# Changes to a minibinder against a Snodgrassella TNase-like protein

The target was the TNase-like domain-containing protein from Snodgrassella.

Target sequence: MHKRQKILTNWRKILVWVAVILTIAKVWLPESIIAPLAEWTQKADSIVRSVQDLLNGKPPVRGKKWAVASKGRYSGNVDSVHDGDTVHIRDKDGHTHKVRLANIDAPEIKQAYGIASRDALKARIEGKYVDVNVVAIDQYQREVGQIILNNADINLWMVQQGYAWHYDSIAKKQQDRLGFGRYQSAQIQARQNRLGLWHNASAIAPWQFRQQQKNR

Starting minibinder sequence: DDEIIDVIEALLKYLDEDEQAKVRKYLAKLLGENPSDEEKKKIIFDGLETFADDPEEKEEVKEIREEAAKMSFPQALAYLRVLAEDMLEDAQ

Predicted complex (target, then binder):
Amino acid sequence: MHKRQKILTNWRKILVWVAVILTIAKVWLPESIIAPLAEWTQKADSIVRSVQDLLNGKPPVRGKKWAVASKGRYSGNVDSVHDGDTVHIRDKDGHTHKVRLANIDAPEIKQAYGIASRDALKARIEGKYVDVNVVAIDQYQREVGQIILNNADINLWMVQQGYAWHYDSIAKKQQDRLGFGRYQSAQIQARQNRLGLWHNASAIAPWQFRQQQKNR
Amino acid sequence: DDEIIDVIEALLKYLDEDEQAKVRKYLAKLLGENPSDEEKKKIIFDGLETFADDPEEKEEVKEIREEAAKMSFPQALAYLRVLAEDMLEDAQ
Repeated sequence: MHKRQKILTNWRKILVWVAVILTIAKVWLPESIIAPLAEWTQKADSIVRSVQDLLNGKPPVRGKKWAVASKGRYSGNVDSVHDGDTVHIRDKDGHTHKVRLANIDAPEIKQAYGIASRDALKARIEGKYVDVNVVAIDQYQREVGQIILNNADINLWMVQQGYAWHYDSIAKKQQDRLGFGRYQSAQIQARQNRLGLWHNASAIAPWQFRQQQKNR
Repeated sequence: DDEIIDVIEALLKYLDEDEQAKVRKYLAKLLGENPSDEEKKKIIFDGLETFADDPEEKEEVKEIREEAAKMSFPQALAYLRVLAEDMLEDAQ
């Protein structure tokens, strides 16, 4: 109770400052012919209006966690890359772990860019010794994890390069606030720069592709 | 132009006079002194620290600042936008 009330009080001032910055950002981001810049401006205006509405008397709400506790950590060699978000890792004891990359969703192998996404991940990490931060176990008994190679977040790298999507619906429920912001910002930049799968302006998200395949 | 000023003045009314003065001082630097992208980032995140009052909030802002230091200025703005959107969704 007390902690939530303090957070909401301080959120007030922080949100006012952020709204001020987003308002003046229009001065630094000149009107662009490019639709992504126009979308940025409209989203910033929506945030400013939402801040004003919140400050006019919204009730207290639960805050998202700033960090998510690890379920376990280990290191191992990447034995195989099955697709752009599924790998097998063998630990030092010889146990094979089936790992699903947390908070991202790569194009399916049969989907446009799916083979390219897998090959990019394979080129980056197959045969490498990595650290794995396990954040969950899914309904198929896969470890849902963040893969670290040489202090680089490989899950984030996949989004940064346009090899995978940030999996918004899952991440909104499970990913910590700082991580969510980082991955979403990376996707926005990859999209604006037309990297990887974003060369196709009509790219379909893997969860949408799976839905379409299910309905056939 | 005048619409931008009107929005800023409406937002400042949620702050006390000392806080408004700090915002106006930051804005003078951001808009009047032609700062580099790195100078803009510094001022923006100094402002976040100004409005974080207790040790837990200061630590959260420190972490946000450390992440944004790895970003270009446009990326840092996108990061702030997403964080604000997430905070607002939690408030609903």

All structures and binding effects described here were computed predictions, not experimental measurements.

1. The first candidate carried D86I, in binder helix 5, where the aspartate had formed salt bridges with target K64 and R177. The predicted effect on binding was essentially nil, and the starting design remained the parent. The isoleucine lay against target W66, R177 and F180, so new nonpolar contact may have compensated for the lost charge pairs.

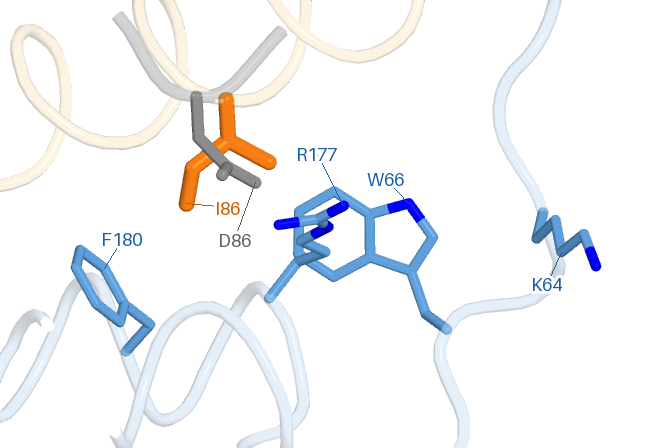
D86I beside target K64, W66, R177 and F180, with the old side chain gray, the new one orange and target residues blue. These views use one predicted model apiece and draw its polar contacts as dashes; the text follows the consensus of the predictions, so the two can differ.

2. E57Q+A84L changed a helix 4 glutamate resting on target N10 and a helix 5 alanine that only grazed target L15, V18 and I47. Carrying both, the binder was predicted to bind about as well as the parent, which was retained. Q57 hydrogen-bonded to the target backbone at N10 and reached W11 and I14, while L84 packed against the alanine's neighbors and target V51. Binder I4 and I8 lost target T23, perhaps cancelling those gains.

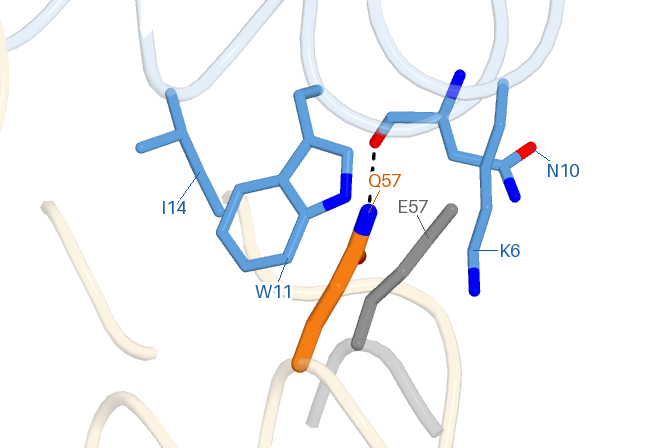
E57Q with target K6, N10, W11 and I14.

3. Y14F+D53T altered a helix 1 tyrosine, which touched target L55 and hydrogen-bonded to N56, and a loop aspartate paired with target K13. In the model, this made the binder neither appreciably more nor less sticky, and neither change was kept. F14 still lay against target L55 and N56, while T53 hardly reached K13, suggesting that neither polar interaction was essential here.

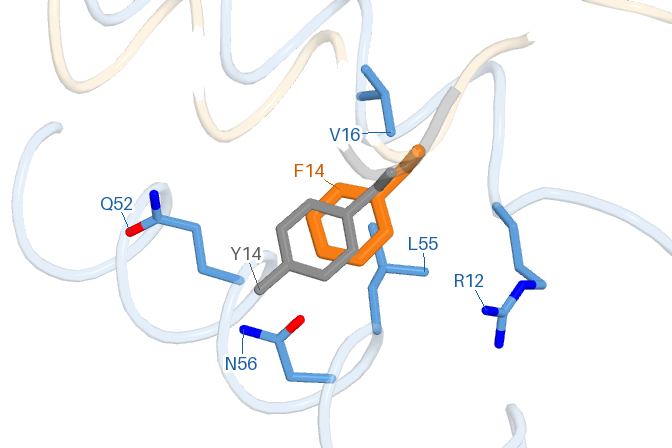
Y14F with target R12, V16, Q52, L55 and N56.

4. E57Q was next tried alone, replacing the glutamate that touched target N10. With it applied, binding was expected to stay much the same, and the parent stood. The glutamine again found the target backbone at N10, along with W11 and I14. Contacts with target I24, L178 and R182 loosened elsewhere, so this looked like an even trade.

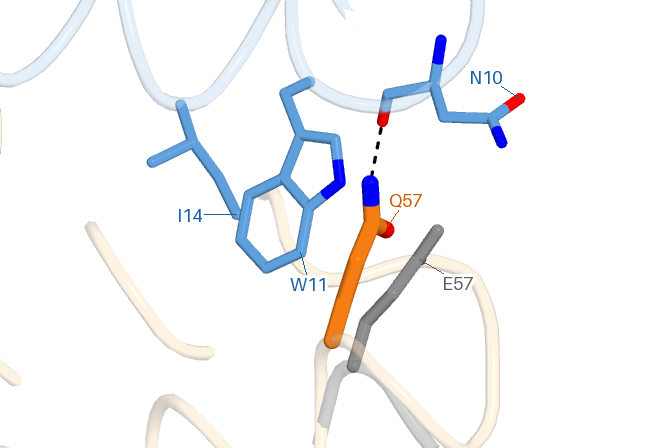
E57Q with target N10, W11 and I14, the old binder overlaid on the new pose.

5. L77M+E89D changed two helix 5 residues: a leucine at the fringe of a hydrophobic target patch including W28, L29 and W40, and a glutamate paired with target K172. The computed effect on binding was negligible, and the pair was dropped. M77 reached target L29, whereas the shorter D89 held no lasting contact. A small gain may have balanced a small loss.

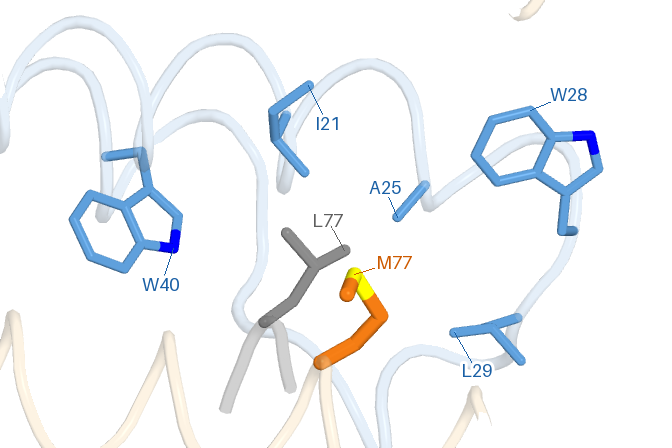
L77M with target I21, A25, W28, L29 and W40.

6. R81K+D90N also lay in helix 5. The arginine had rested on target L22, W40, I47 and the like-charged K43; the aspartate had hydrogen-bonded to the target backbone at K64 and paired with R177. The candidate roughly matched the parent in predicted binding and did not replace it. K81 kept the arginine's packing partners except L22, but N90 had no stable contact. The contacts did not explain why that loss was tolerated.

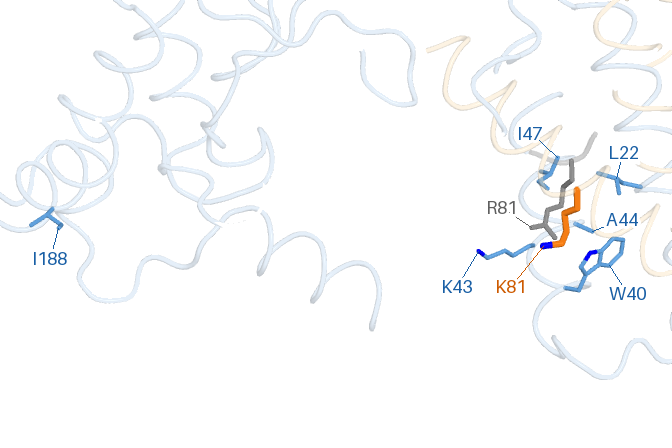
R81K with target L22, W40, K43, A44, I47 and I188.

7. Y79F removed the hydroxyl from a helix 5 ring lying on target G181 and R182. This made the binder far stickier in the model, and the candidate became the parent. The ring kept both partners, while binder S72 and Q75 gained hydrogen bonds to target Q189 and S185, respectively. Glycine leaves room for a flat ring against a helix, and losing the hydroxyl may have let the two helices settle together better.

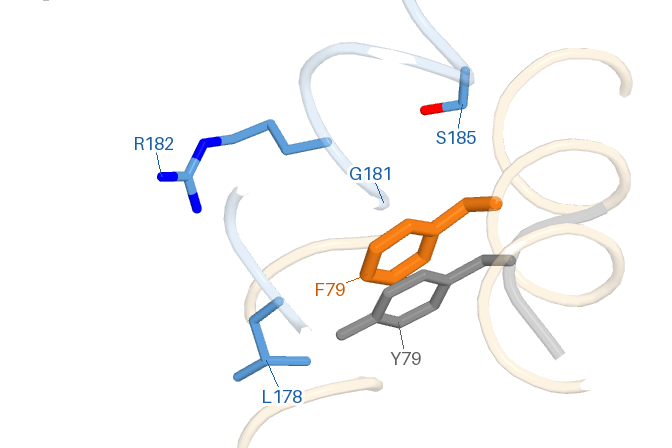
Y79F with target L178, G181, R182 and S185.

8. A78G removed the neighboring methyl group, which had nestled against target S185 and I188. Binding was expected to weaken greatly, and the change was discarded. G78 made no lasting contact, and the hydrogen bonds just gained by binder S72 and Q75 disappeared. The alanine probably both filled a small space and steadied helix 5.

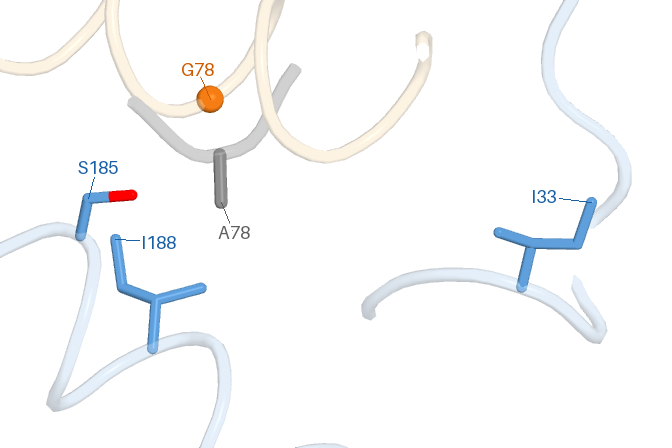
A78G with target I33, S185 and I188.

9. I43L+F79M changed a helix 3 isoleucine that brushed target W17, together with the ring on target G181 and R182. The predicted effect on binding was strongly unfavorable, so the parent stayed. L43 remained peripheral, while M79 lost the ring's contacts, and the same S72 and Q75 hydrogen bonds went too. Losing the flat aromatic face was the likelier cause, although neither change was tested alone.

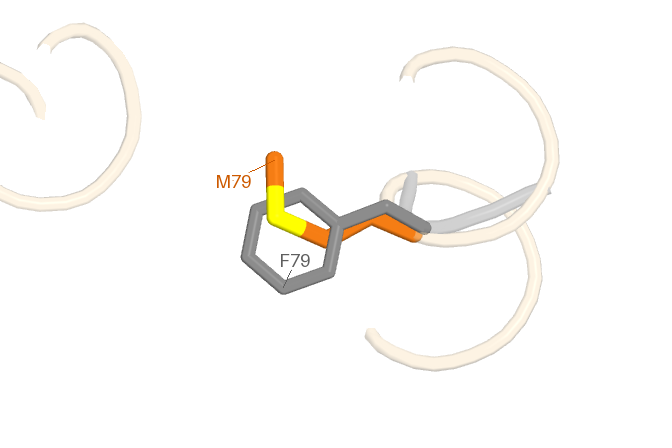
F79M, the old binder overlaid on the new pose, with no target residue near enough to draw.

10. E60Y replaced a helix 4 glutamate that, in this parent, touched target W11 and formed a salt bridge with R177. Carrying it, the binder was severely impaired in predicted binding and was set aside. The tyrosine touched target W11, W66, R177 and L178, but the salt bridge was gone, as was that between binder E89 and target K172. Extra packing apparently could not replace charge pairing here.

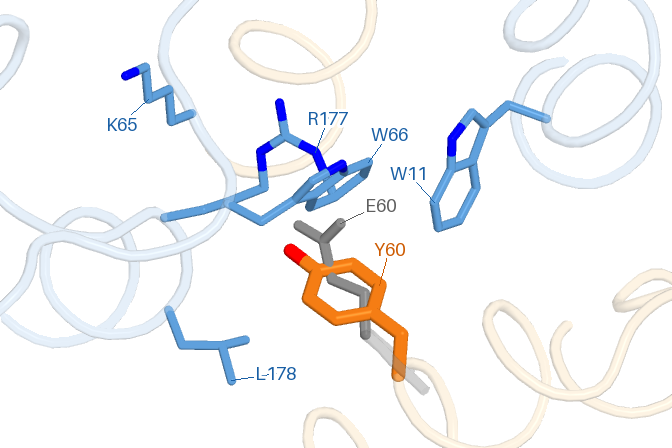
E60Y with target W11, K65, W66, R177 and L178.

11. D90G removed the aspartate near the end of helix 5 that lay against target K64 and paired with R177. The modelled binder became much less sticky, and the parent was kept. G90 only skimmed the target loop from V61 to G63. The lost charge and a floppier helix end could both have contributed.

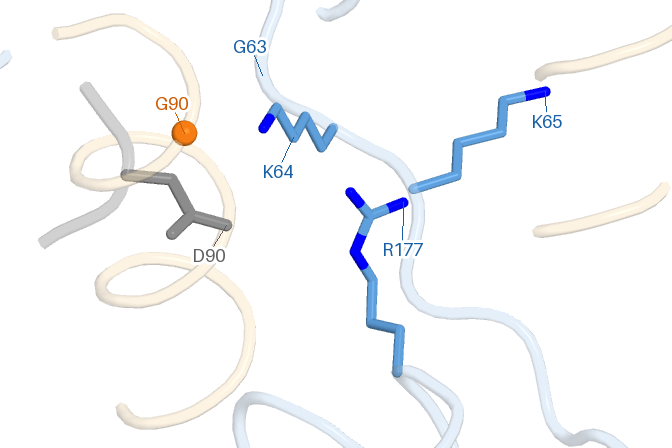
D90G with target G63, K64, K65 and R177.

12. R81L replaced an arginine that now touched target L22 and hydrogen-bonded to the backbone of target I33. With leucine there, the hold on the target was expected to weaken sharply, and the change was rejected. L81 packed against target W40, K43, A44 and I47, but the arginine's contacts were lost, and binder I8 left target T23 and I24. Since lysine had been tolerated earlier, length or positive charge probably mattered more than that particular hydrogen bond.

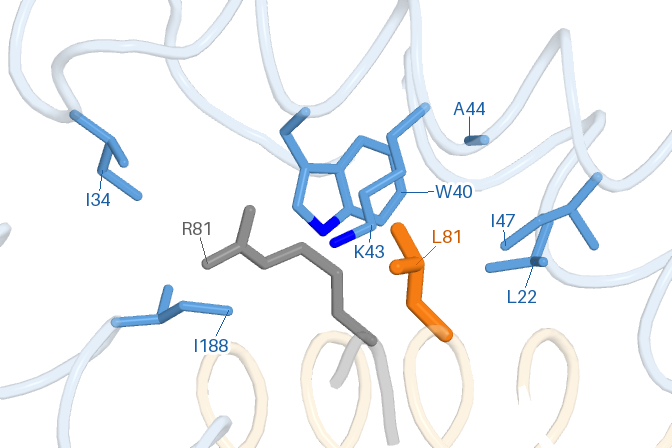
R81L with target L22, I34, W40, K43, A44, I47 and I188.

13. E3K+D90N changed a helix 1 glutamate touching target L37 and the aspartate beside target K64 and R177. The computed effect on binding was very unfavorable, and neither change was carried forward. K3 found no stable partner, and N90 only grazed target K64, K65 and R177. Removing acids near basic target residues plausibly hurt, but D90N had been tolerated alongside R81K in the starting design, so the blame could not be assigned.

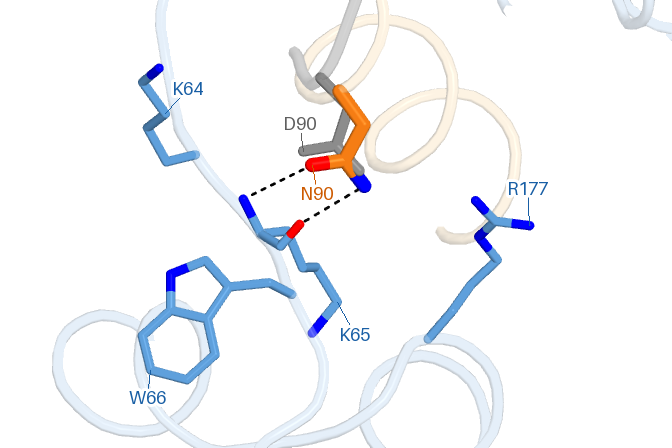
D90N with target K64, K65, W66 and R177, the old binder overlaid on the new pose.

14. L11G+Y14F altered helix 1, where the leucine lay on target A19 and V20, and the tyrosine touched target V48 and made a backbone hydrogen bond with R12. Carrying both, the binder improved in predicted binding and became the parent. G11 made little contact, F14 lay against target R12, K13 and L55, and binder V7 moved from target T23 to V48. Removing the leucine's bulk may have let the helix reseat, but neither change was isolated, and Y14F had been neutral alongside D53T.

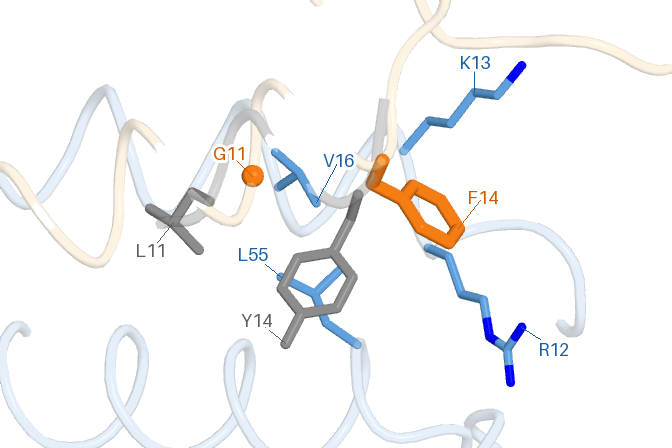
L11G+Y14F with target R12, K13, V16 and L55, the old binder overlaid on the new pose.

15. D86S shortened the helix 5 aspartate that bridged target K64 and R177. In the model it left the binder less sticky, so the parent stood. S86 hydrogen-bonded to target R177 but lost both salt bridges, and binder F14 slipped off target R12 and K13. Unlike isoleucine earlier, serine presumably offered too little nonpolar surface in exchange for the charge.

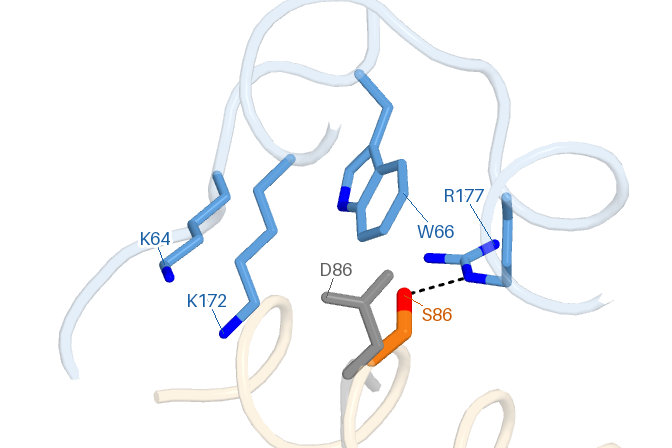
D86S with target K64, W66, K172 and R177.

The best design was candidate 14, carrying L11G+Y14F+Y79F. It was predicted to bind far better than the start, with a confidently modelled interface.

Final sequence: DDEIIDVIEAGLKFLDEDEQAKVRKYLAKLLGENPSDEEKKKIIFDGLETFADDPEEKEEVKEIREEAAKMSFPQALAFLRVLAEDMLEDAQ

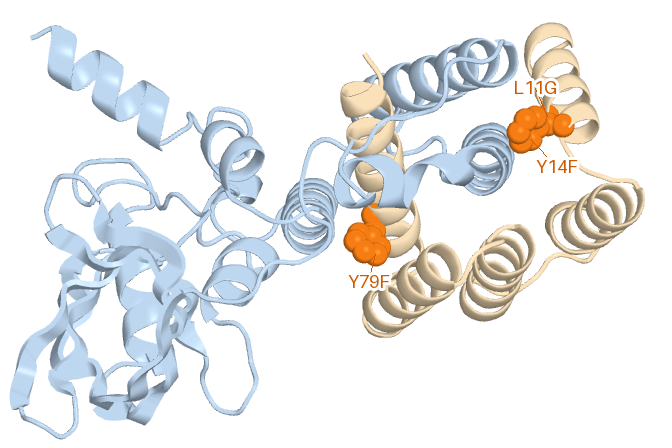
The whole final complex, with the target pale blue, the binder pale orange and side chains that differ from the start as orange spheres.

The predictions favored a close fit between binder helix 5 and the target helix around G181 to Q189, with phenylalanine rather than tyrosine at binder position 79 and alanine at 78. They also favored a long, basic side chain at binder position 81 and keeping the acids E60, D86 and D90 near target K64 and R177, although isoleucine was tolerated at 86 in the starting design. In binder helix 1, G11 and F14 were favored as a pair. Binder V23, Y26, L30, I44, L48 and F51 covered the target's hydrophobic stretch from I14 to W28, but were never varied.

The predictions argued against glycine at binder positions 78 and 90, leucine at 81, serine at 86, tyrosine at 60 and, less certainly, methionine at 79. Added packing alone did not reliably improve predicted binding, especially when it cost a charged side chain.